The binder covered a broad surface of a RimI-like ribosomal protein S18 acetylase from Microbulbifer: an exposed strand edge, a neighboring stretch lined with aromatic side chains, and the face of a helix.

Target sequence: MIRAVCGDDWDVLEQLWLKVVCDAHPSVPRSYWEGQSDYFRESCLQGKTAWVYQDSESREITGFVALGGDDQLATLFVAPWARDRGAGSALMAHAKQGRALLWVVVLEENLLARYFCQKHHFVEVDREACGETGQNRLLMEFRCE

Starting design, a 72-residue minibinder: RRVRMRASAYSDEENLARLQNAPPAAIGNPPDKATEADLQRLVRAYEESTDPDERRSLAELIRLMRRNIAAQ

Backbone model:
């Protein structure tokens, strides 16, 4: 079940988020992501543009999607034990509702994120090296037909 | 160092600002391993695409995914 995020969800979401991004980016220090935690929290709670996937039986939060300003897909993740159950696709479909365009920035090393976005019809439109990590940053874009 | 891959719905200035200033999105299931089914989906998308820039991007992703599968 997808529902809007509420303040009580935050501690669980932050822990899941941090685990997911660290596991996906082995070449980026954990401290970089920890430094992004306040930005992540503010982005997710602003404007009621964030939703959770909650398992109906266990009541666990197993997925999350947040949109930023100006058609940004800011984050979308699924807990490791809930992968391959359609939560990621459901969250992406929810993020696309009512939007003609979405964009996302991903790191080059995050192969499965690049694949997930491509699978959901995002295409790479630009890339540039990031000075902080030395990795290329990819800009991907979805356009509704 | 910037490489344009495909025409965008947004201006060059907007895209540069996004590349430079947006934090990388936390996208994904935690990486498990790419599977042969994942690779075949990419190959099919490559075969069906008529956009040279999209084909180039898909070809890179296919190469990387093959390497990932082989390293398992």
């Amino acid at each position: 079940m997808i529902r809007a995020v509420c303040g009580d969800d935050w501690d669980v979401l932050e822990q899941l988020w941090l685990k997911v991004v660290c596991d996906a980016h082995p070449s980026v220090p954990r401290s970089y992501w920890e430094g992004q935690s306040d930005y992540f929290r503010e982005s997710c709670l602003q404007g009621k543009t964030a939703w959770v996937y909650q398992d109906s039986e266990s009541r666990e939060i197993t997925g999350f999607v947040a949109l930023g300003g100006d058609d940004q897909l800011a984050t979308l993740f699924v807990a490791p034990w809930a992968r391959d159950r359609g939560a990621g696709s459901a969250l992406m479909a929810h993020a696309k509702q009512g939007r003609a365009l979405l964009w996302v920035v991903v790191l080059e090393e995050n192969l499965l994120a690049r694949y997930f976005c491509q699978k959901h019809h995002f295409v790479e439109v630009d890339r540039e090296a990031c000075g902080e990590t030395g990795q290329n940053r990819l800009l991907m874009e979805f356009r509704c037909e | 160092r910037r490489v344009r891959m495909r025409a965008s719905a947004y201006s060059d200035e907007e895209n540069l600002a996004r590349l430079q200033n947006a934090p990388p999105a936390a996208i994904g299931n935690p990486p498990d391993k790419a599977t042969e089914a994942d690779l075949q989906r990419l190959v099919r998308a490559y075969e069906e695409s008529t956009d040279p820039d999209e084909r180039r991007s898909l070809a890179e992703l296919i190469r990387l995914m093959r390497r990932n599968i082989a390293a398992q």

In the starting model, the binder's first residues paired with the target's strand at Val125 and Arg127. Binder residues 24 to 28 ran past the target's Trp17, Leu76 and Val105, and the binder's tail lay against the helix bearing Leu111 and Tyr115. Every structure and every effect on binding described here came from a prediction model, and none was measured. Each mutant was made from the running best and compared with it.

## Mutant 1

Y10E, L19V and P23I together were predicted to weaken binding. The mutant could not be placed reliably, so only the old contacts offered clues. Binder Tyr10 had packed on the target's Leu101 and Trp103, Leu19 on Arg137 and Leu139, and Pro23 on Tyr39. Losing the aromatic ring or shortening the leucine may have removed useful packing.

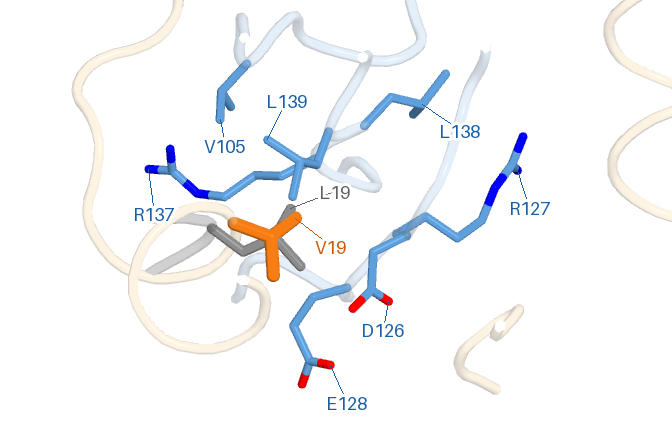
L19V near the target's Arg127, Arg137 and Leu139, with the old side chain gray, the new one orange and target residues blue. Only one of the repeated predictions is pictured each time, with dashes for its possible hydrogen bonds; a bond that most other predictions lack is treated as absent in the text.

## Mutant 2

With L19Q, E54K and E60R, the modelled interface deteriorated sharply, and no dependable pose emerged. Glutamine made binder position 19 polar, while Arg60 reversed a charge that had paired with the target's Arg114 and Arg127. Either could have been costly. Binder Glu54 had only grazed the target.

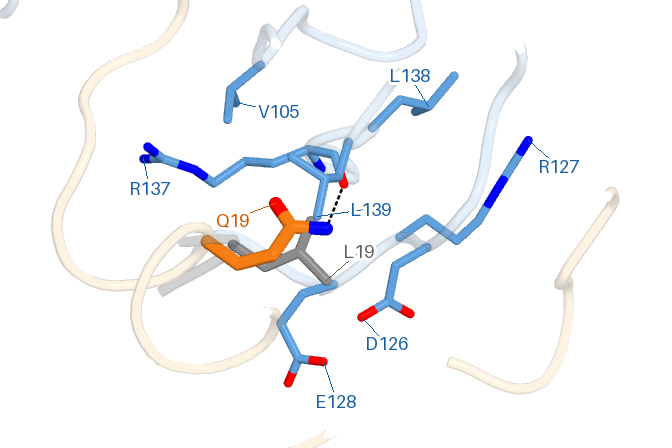
L19Q with the target's Asp126, Arg137 and Leu139.

## Mutant 3

The mutant carrying A26N and R41Q was expected to be a weaker binder. Its Asn26 kept the backbone hydrogen bonds to the target's Thr75 and Leu76 but lost alanine's packing on Trp17, perhaps because a larger side chain fitted poorly. Binder Gln41 still bonded to the target's Tyr115, although Asp38 and Met65 stopped packing on that ring.

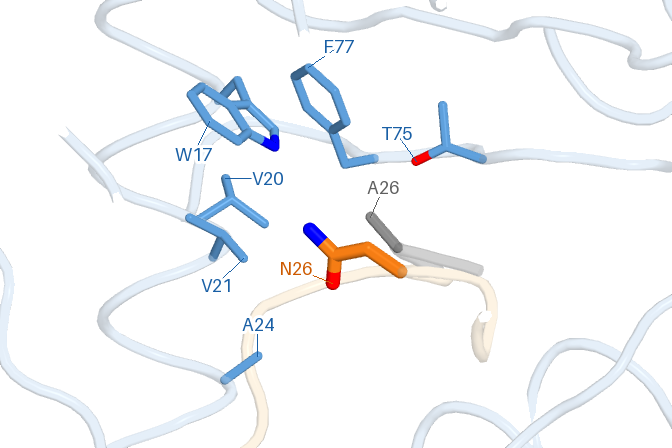
A26N beside the target's Trp17, Val21 and Thr75.

## Mutant 4

R18M with L19I was inferior by the score. Binder Met18 kept the packing on the target's Trp103 and reached Leu139, but could not form arginine's salt bridge to Asp70. Ile19 lost the contact with the target's Leu138 and the backbone hydrogen bond to Arg137, suggesting that branching near the backbone suited this site less well.

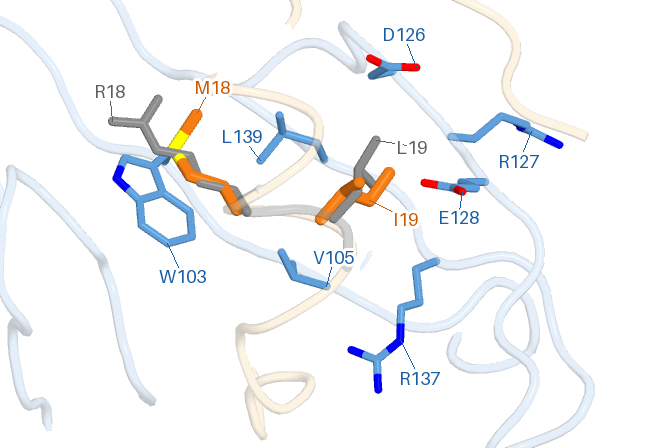
L19I and R18M with the target's Trp103, Arg137 and Leu139.

## Mutant 5

The edits P24V, A26I and E60Y were predicted to diminish binding, and the model settled on no clear arrangement. Binder Pro24 had rested among the target's Tyr32, Trp33 and Leu107, with Ala26 against Trp17. Branched replacements may have distorted this loop, though the loss of binder Glu60's salt bridges was another possible cause.

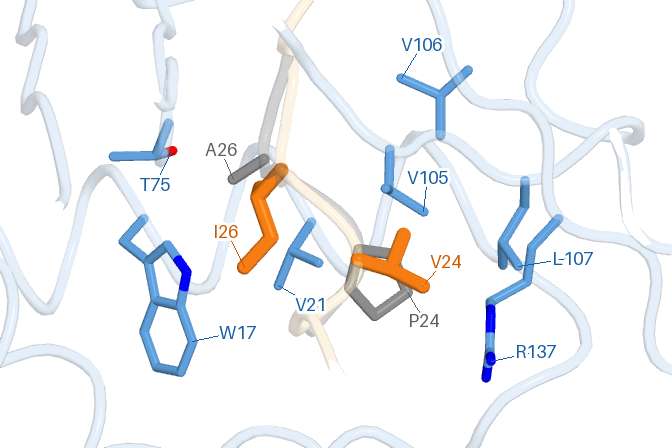
A26I and P24V near the target's Trp17, Thr75 and Leu107.

## Mutant 6

The modelled interface deteriorated with R1V and P24S. Binder position 1 only brushed the target with either side chain. Ser24 hydrogen-bonded to the target's Arg137 and still touched Leu107, but left Tyr32 and Trp33. A small hydroxyl side chain was probably a poor substitute for proline's rigid, nonpolar ring.

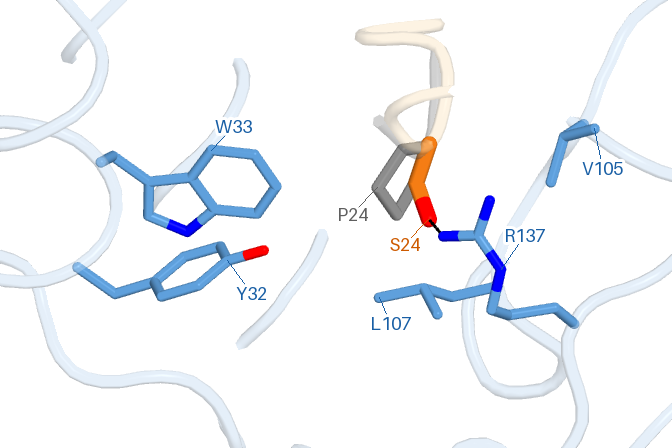
P24S with the target's Tyr32, Trp33, Leu107 and Arg137.

## Mutant 7

Y10E, L61K and L64M were predicted to weaken binding greatly, leaving no trustworthy pose to inspect. Binder Glu10 put a negative charge where tyrosine had contacted the target's acidic Asp71 and Glu141. Lys61 put a positive one where leucine had packed on Leu111 and Arg114. Repulsion was plausible at both sites, and the effect of Met64 could not be separated out.

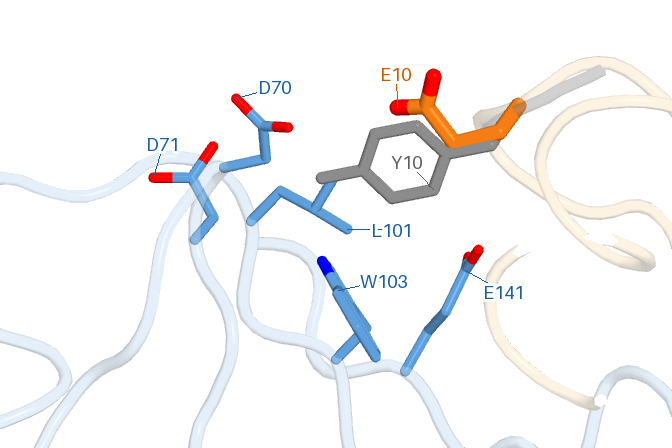
Y10E near the target's Asp71, Trp103 and Glu141.

## Mutant 8

S8R and P24F gave what was expected to be a weaker binder. Binder Arg8 lost serine's hydrogen bond to the target's Glu141, and neighboring Ala9 lost its backbone bond to the same residue. Phe24 reached the target's Tyr39 and Cys44 but abandoned Tyr32, Leu107 and Arg137, as though the larger ring could not occupy proline's place.

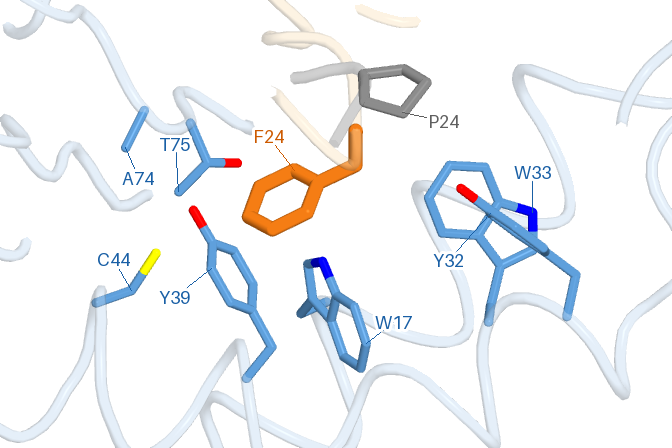
P24F among the target's Trp33, Tyr39 and Cys44.

## Mutant 9

A59L and L64F were predicted to strengthen binding greatly, and this mutant became the running best. Binder Leu64 had touched only the target's Leu111, whereas Phe64 spread across Leu111, Leu112 and Tyr115. A broad aromatic ring plausibly suited that hydrophobic helix face. Binder position 59 made no lasting target contact before or after, but could have acted through the fold. Elsewhere, binder Arg6 gained a backbone bond to the target's Val125, while Arg41 left Tyr115.

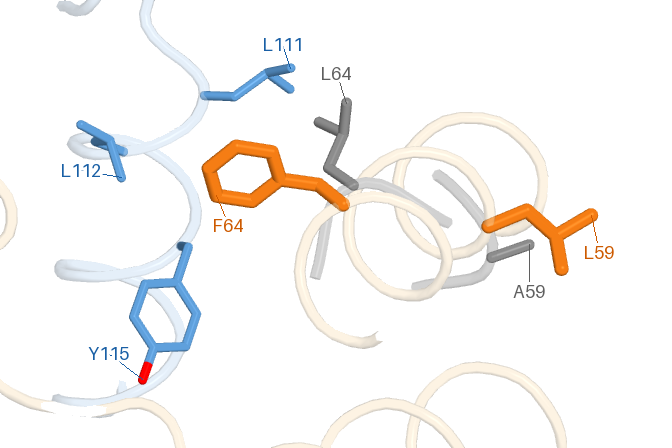
L64F and A59L with the target's Leu111, Leu112 and Tyr115, the old binder laid onto the new pose.

## Mutant 10

Adding E54Y and L58H produced a mutant inferior by the score. Binder Tyr54 packed on the target's Glu124 and Arg127, where glutamate had made little contact, and His58 remained peripheral, like the leucine before it. However, binder Met5 lost the target's Arg127 and Arg6 lost Val125. The new packing may have come at the expense of the strand pairing.

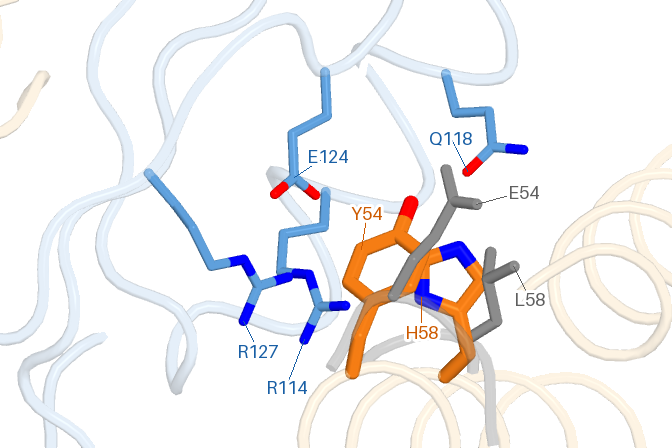
E54Y and L58H near the target's Arg114, Glu124 and Arg127, the old binder laid onto the new pose.

## Mutant 11

With S8D and P30D, the modelled interface deteriorated severely. Binder Asp8 replaced a hydrogen bond to the target's Glu141 with a nearby like charge. Asp30 left the target's Leu112 and bonded to the Gly88 backbone, bringing a carboxylate against nonpolar Val78 and Phe116. Both looked unfavorable, and the binder also lost backbone bonds to the target's Val125 and Ala129.

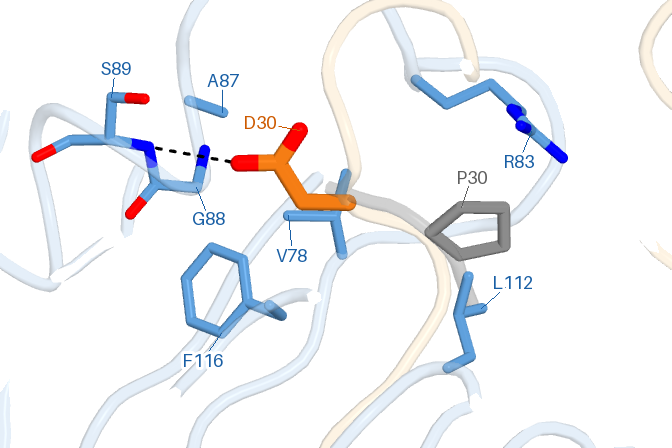
P30D beside the target's Val78, Gly88 and Phe116.

## Mutant 12

R4I and A25I left predicted binding essentially unchanged, and neither was kept. Binder position 4 stayed at the margin of the interface. Ile25 retained the backbone bond to the target's Val105 and added packing on Thr75, Val104 and Val106. Its neighbor Ala26 lost backbone bonds to the target's Ala74 and Leu76, so gains and losses may have cancelled.

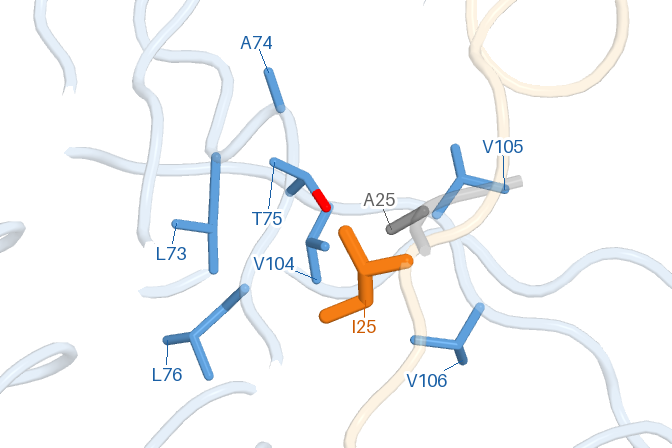
A25I among the target's Thr75, Val104, Val105 and Val106.

## Mutant 13

The combination of A26G, Q40E and N68D was predicted to boost binding and became the running best, retaining A59L and L64F. Binder Gly26 gave up alanine's packing and its bonds to the target's Ala74 and Leu76, instead hydrogen-bonding through its backbone to Trp17 and Thr75. Glycine's flexibility may have allowed this. Binder Asp68 formed a hydrogen bond to the target's Tyr115 and a salt bridge to Lys119, where asparagine had held no stable contact. Position 40 stayed clear of the target, and no single edit could be credited.

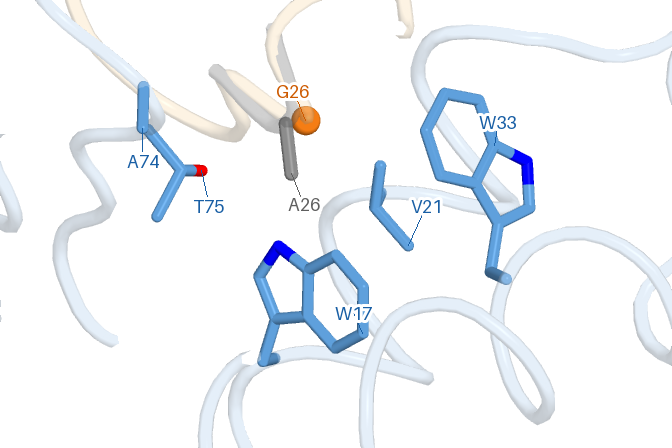
A26G near the target's Trp17, Val21 and Thr75.

## Mutant 14

N15F and D53E were predicted to diminish binding. Binder Phe15 packed on the target's Leu139 just as asparagine had, and position 53 still only skimmed Arg127. Binder Met5 lost its packing on the target's Asp126 and Arg127, but contacts at the edited sites did not explain the result.

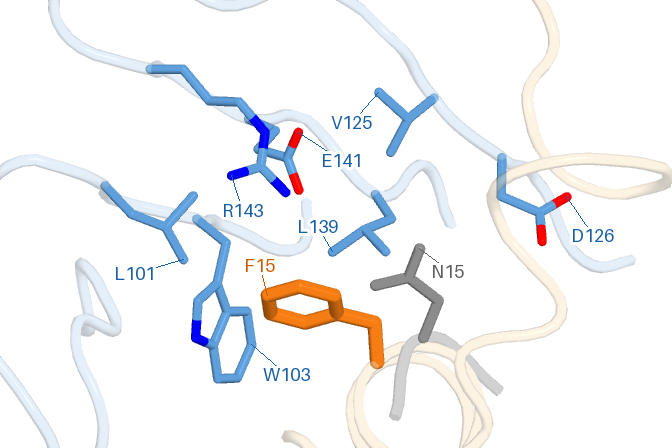
N15F with the target's Trp103, Leu139 and Glu141.

## Mutant 15

A weaker binder was expected from S8A, A25K and L42V. Binder Ala8 lacked the hydroxyl that had bonded to the target's Glu141. Lys25 reached the target's Trp17, Phe40 and Ser43 but lost the backbone bond to Val105, and Gly26 lost its bond to Trp17. The long side chain may have displaced the loop. Binder Val42 kept leucine's contact with the target's Leu111.

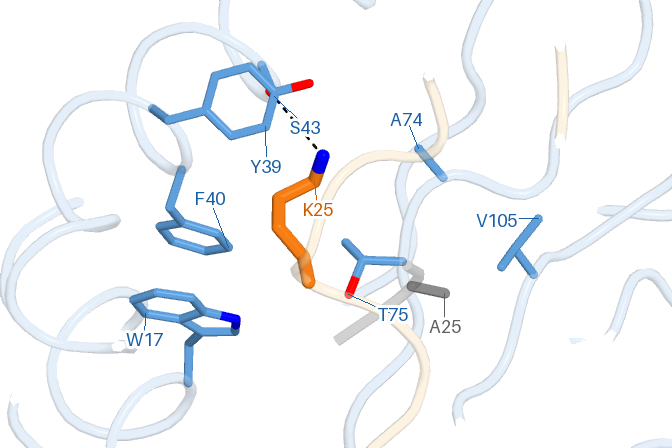
A25K beside the target's Trp17, Phe40 and Ser43.

## Mutant 16

G28A with L58G was far inferior by the score. Binder Ala28 kept the backbone bonds to the target's Leu76 and Val78 and added packing on Val20 and Val21. Gly58 lost only glancing contacts, while binder Arg6 lost its backbone bond to the target's Val125. These changes hardly explained so large a drop, though crowding at 28 or extra flexibility at 58 was possible.

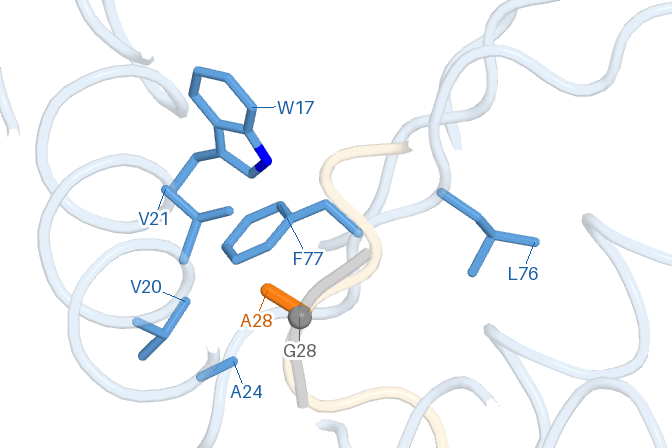
G28A near the target's Val20, Val21 and Leu76.

## Mutant 17

N29R and P30N were predicted to weaken binding. Binder Asn29 had hydrogen-bonded to the target's Val78, Ala79 and Arg83, whereas arginine reached toward Asp23 and Ala24. Asn30 kept proline's contact with the target's Phe116 and bonded to the Leu76 and Val78 backbone, but binder Gly28 lost its own bond to Val78. The rearranged network apparently did not make up for the original.

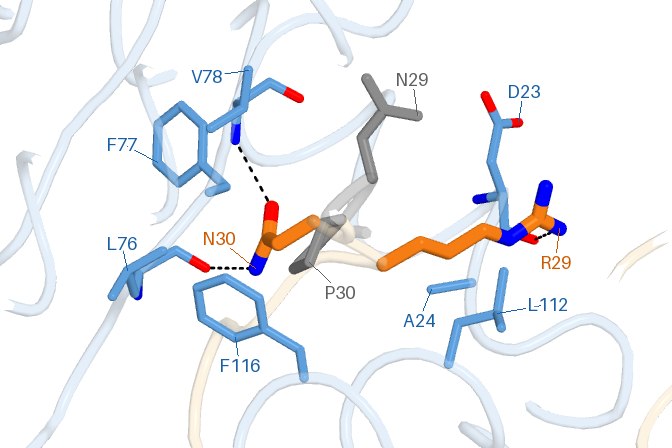
N29R and P30N with the target's Asp23, Leu76, Val78 and Phe116.

## Mutant 18

After A25Q and D32E, the modelled interface deteriorated. Like lysine earlier, binder Gln25 packed on the target's Trp17, while the bond to Val105 and Gly26's bond to Trp17 disappeared. This repeated pattern suggested that long polar side chains unseated the loop. Binder Glu32 still bonded to the target's Ser89 but lost aspartate's bonds to Asp84 and Gly86.

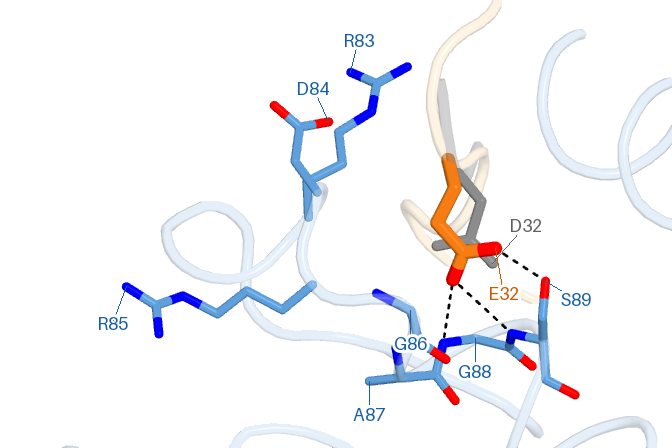
D32E near the target's Asp84, Gly86 and Ser89.

## Mutant 19

The mutant with R2K, A7W and P31Y was expected to be a much weaker binder. Its Lys2 lost arginine's salt bridge to the target's Asp126, although Arg1 picked one up, and Trp7 made only fleeting contacts. Binder Tyr31 kept the target's Leu112 but lost proline's packing on Arg83 and Tyr115. Binder Val3 and Met5 also lost their backbone bonds, so a loosened strand pairing probably contributed.

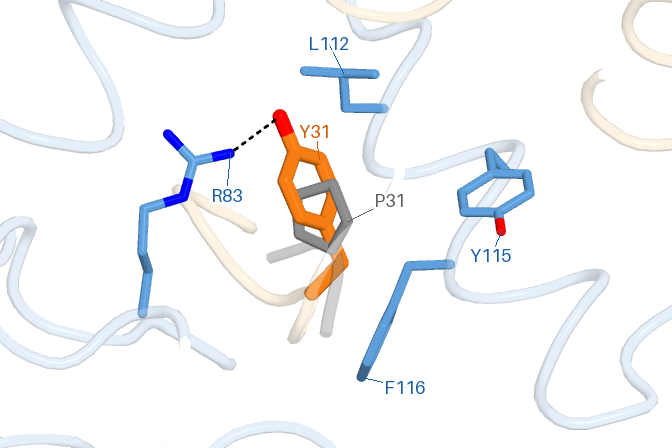
P31Y with the target's Arg83, Leu112 and Tyr115.

## What the predictions favored

The best design overall was mutant 13, carrying A26G, Q40E, A59L, L64F and N68D. It had a confidently modelled interface and was predicted to bind far more strongly than the starting design.

Final sequence: RRVRMRASAYSDEENLARLQNAPPAGIGNPPDKATEADLERLVRAYEESTDPDERRSLLELIRFMRRDIAAQ

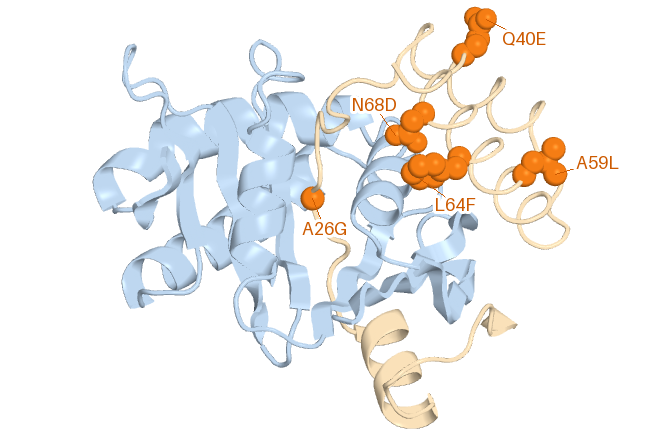
The whole final complex, with the target pale blue, the binder pale orange and side chains that differ from the start as orange spheres.

Because edits always came in groups, the preference at each position remained an inference. Along the target's strand edge, the predictions favored intact backbone pairing with Val125 and Arg127. Nearby, they favored binder Ser8's hydroxyl at the target's Glu141, Tyr10's ring on Leu101 and Trp103, and Leu19 against Arg137 and Leu139.

The binder's central loop fared best with compact residues and backbone hydrogen bonds: prolines at 24, 30 and 31, glycines at 26 and 28, asparagine at 29, and alanine at 25, where isoleucine was also tolerated. On the target's helix, the predictions favored an aromatic ring at binder position 64, finally packed on Tyr115, Gln118 and Lys119, with Leu61 beside it and an acid at 68 facing Lys119.

The changes to avoid, by these predictions, were acids near the target's Glu141, replacement of the binder's loop prolines, larger side chains at 26, long polar ones at 25, and added packing that cost backbone hydrogen bonds.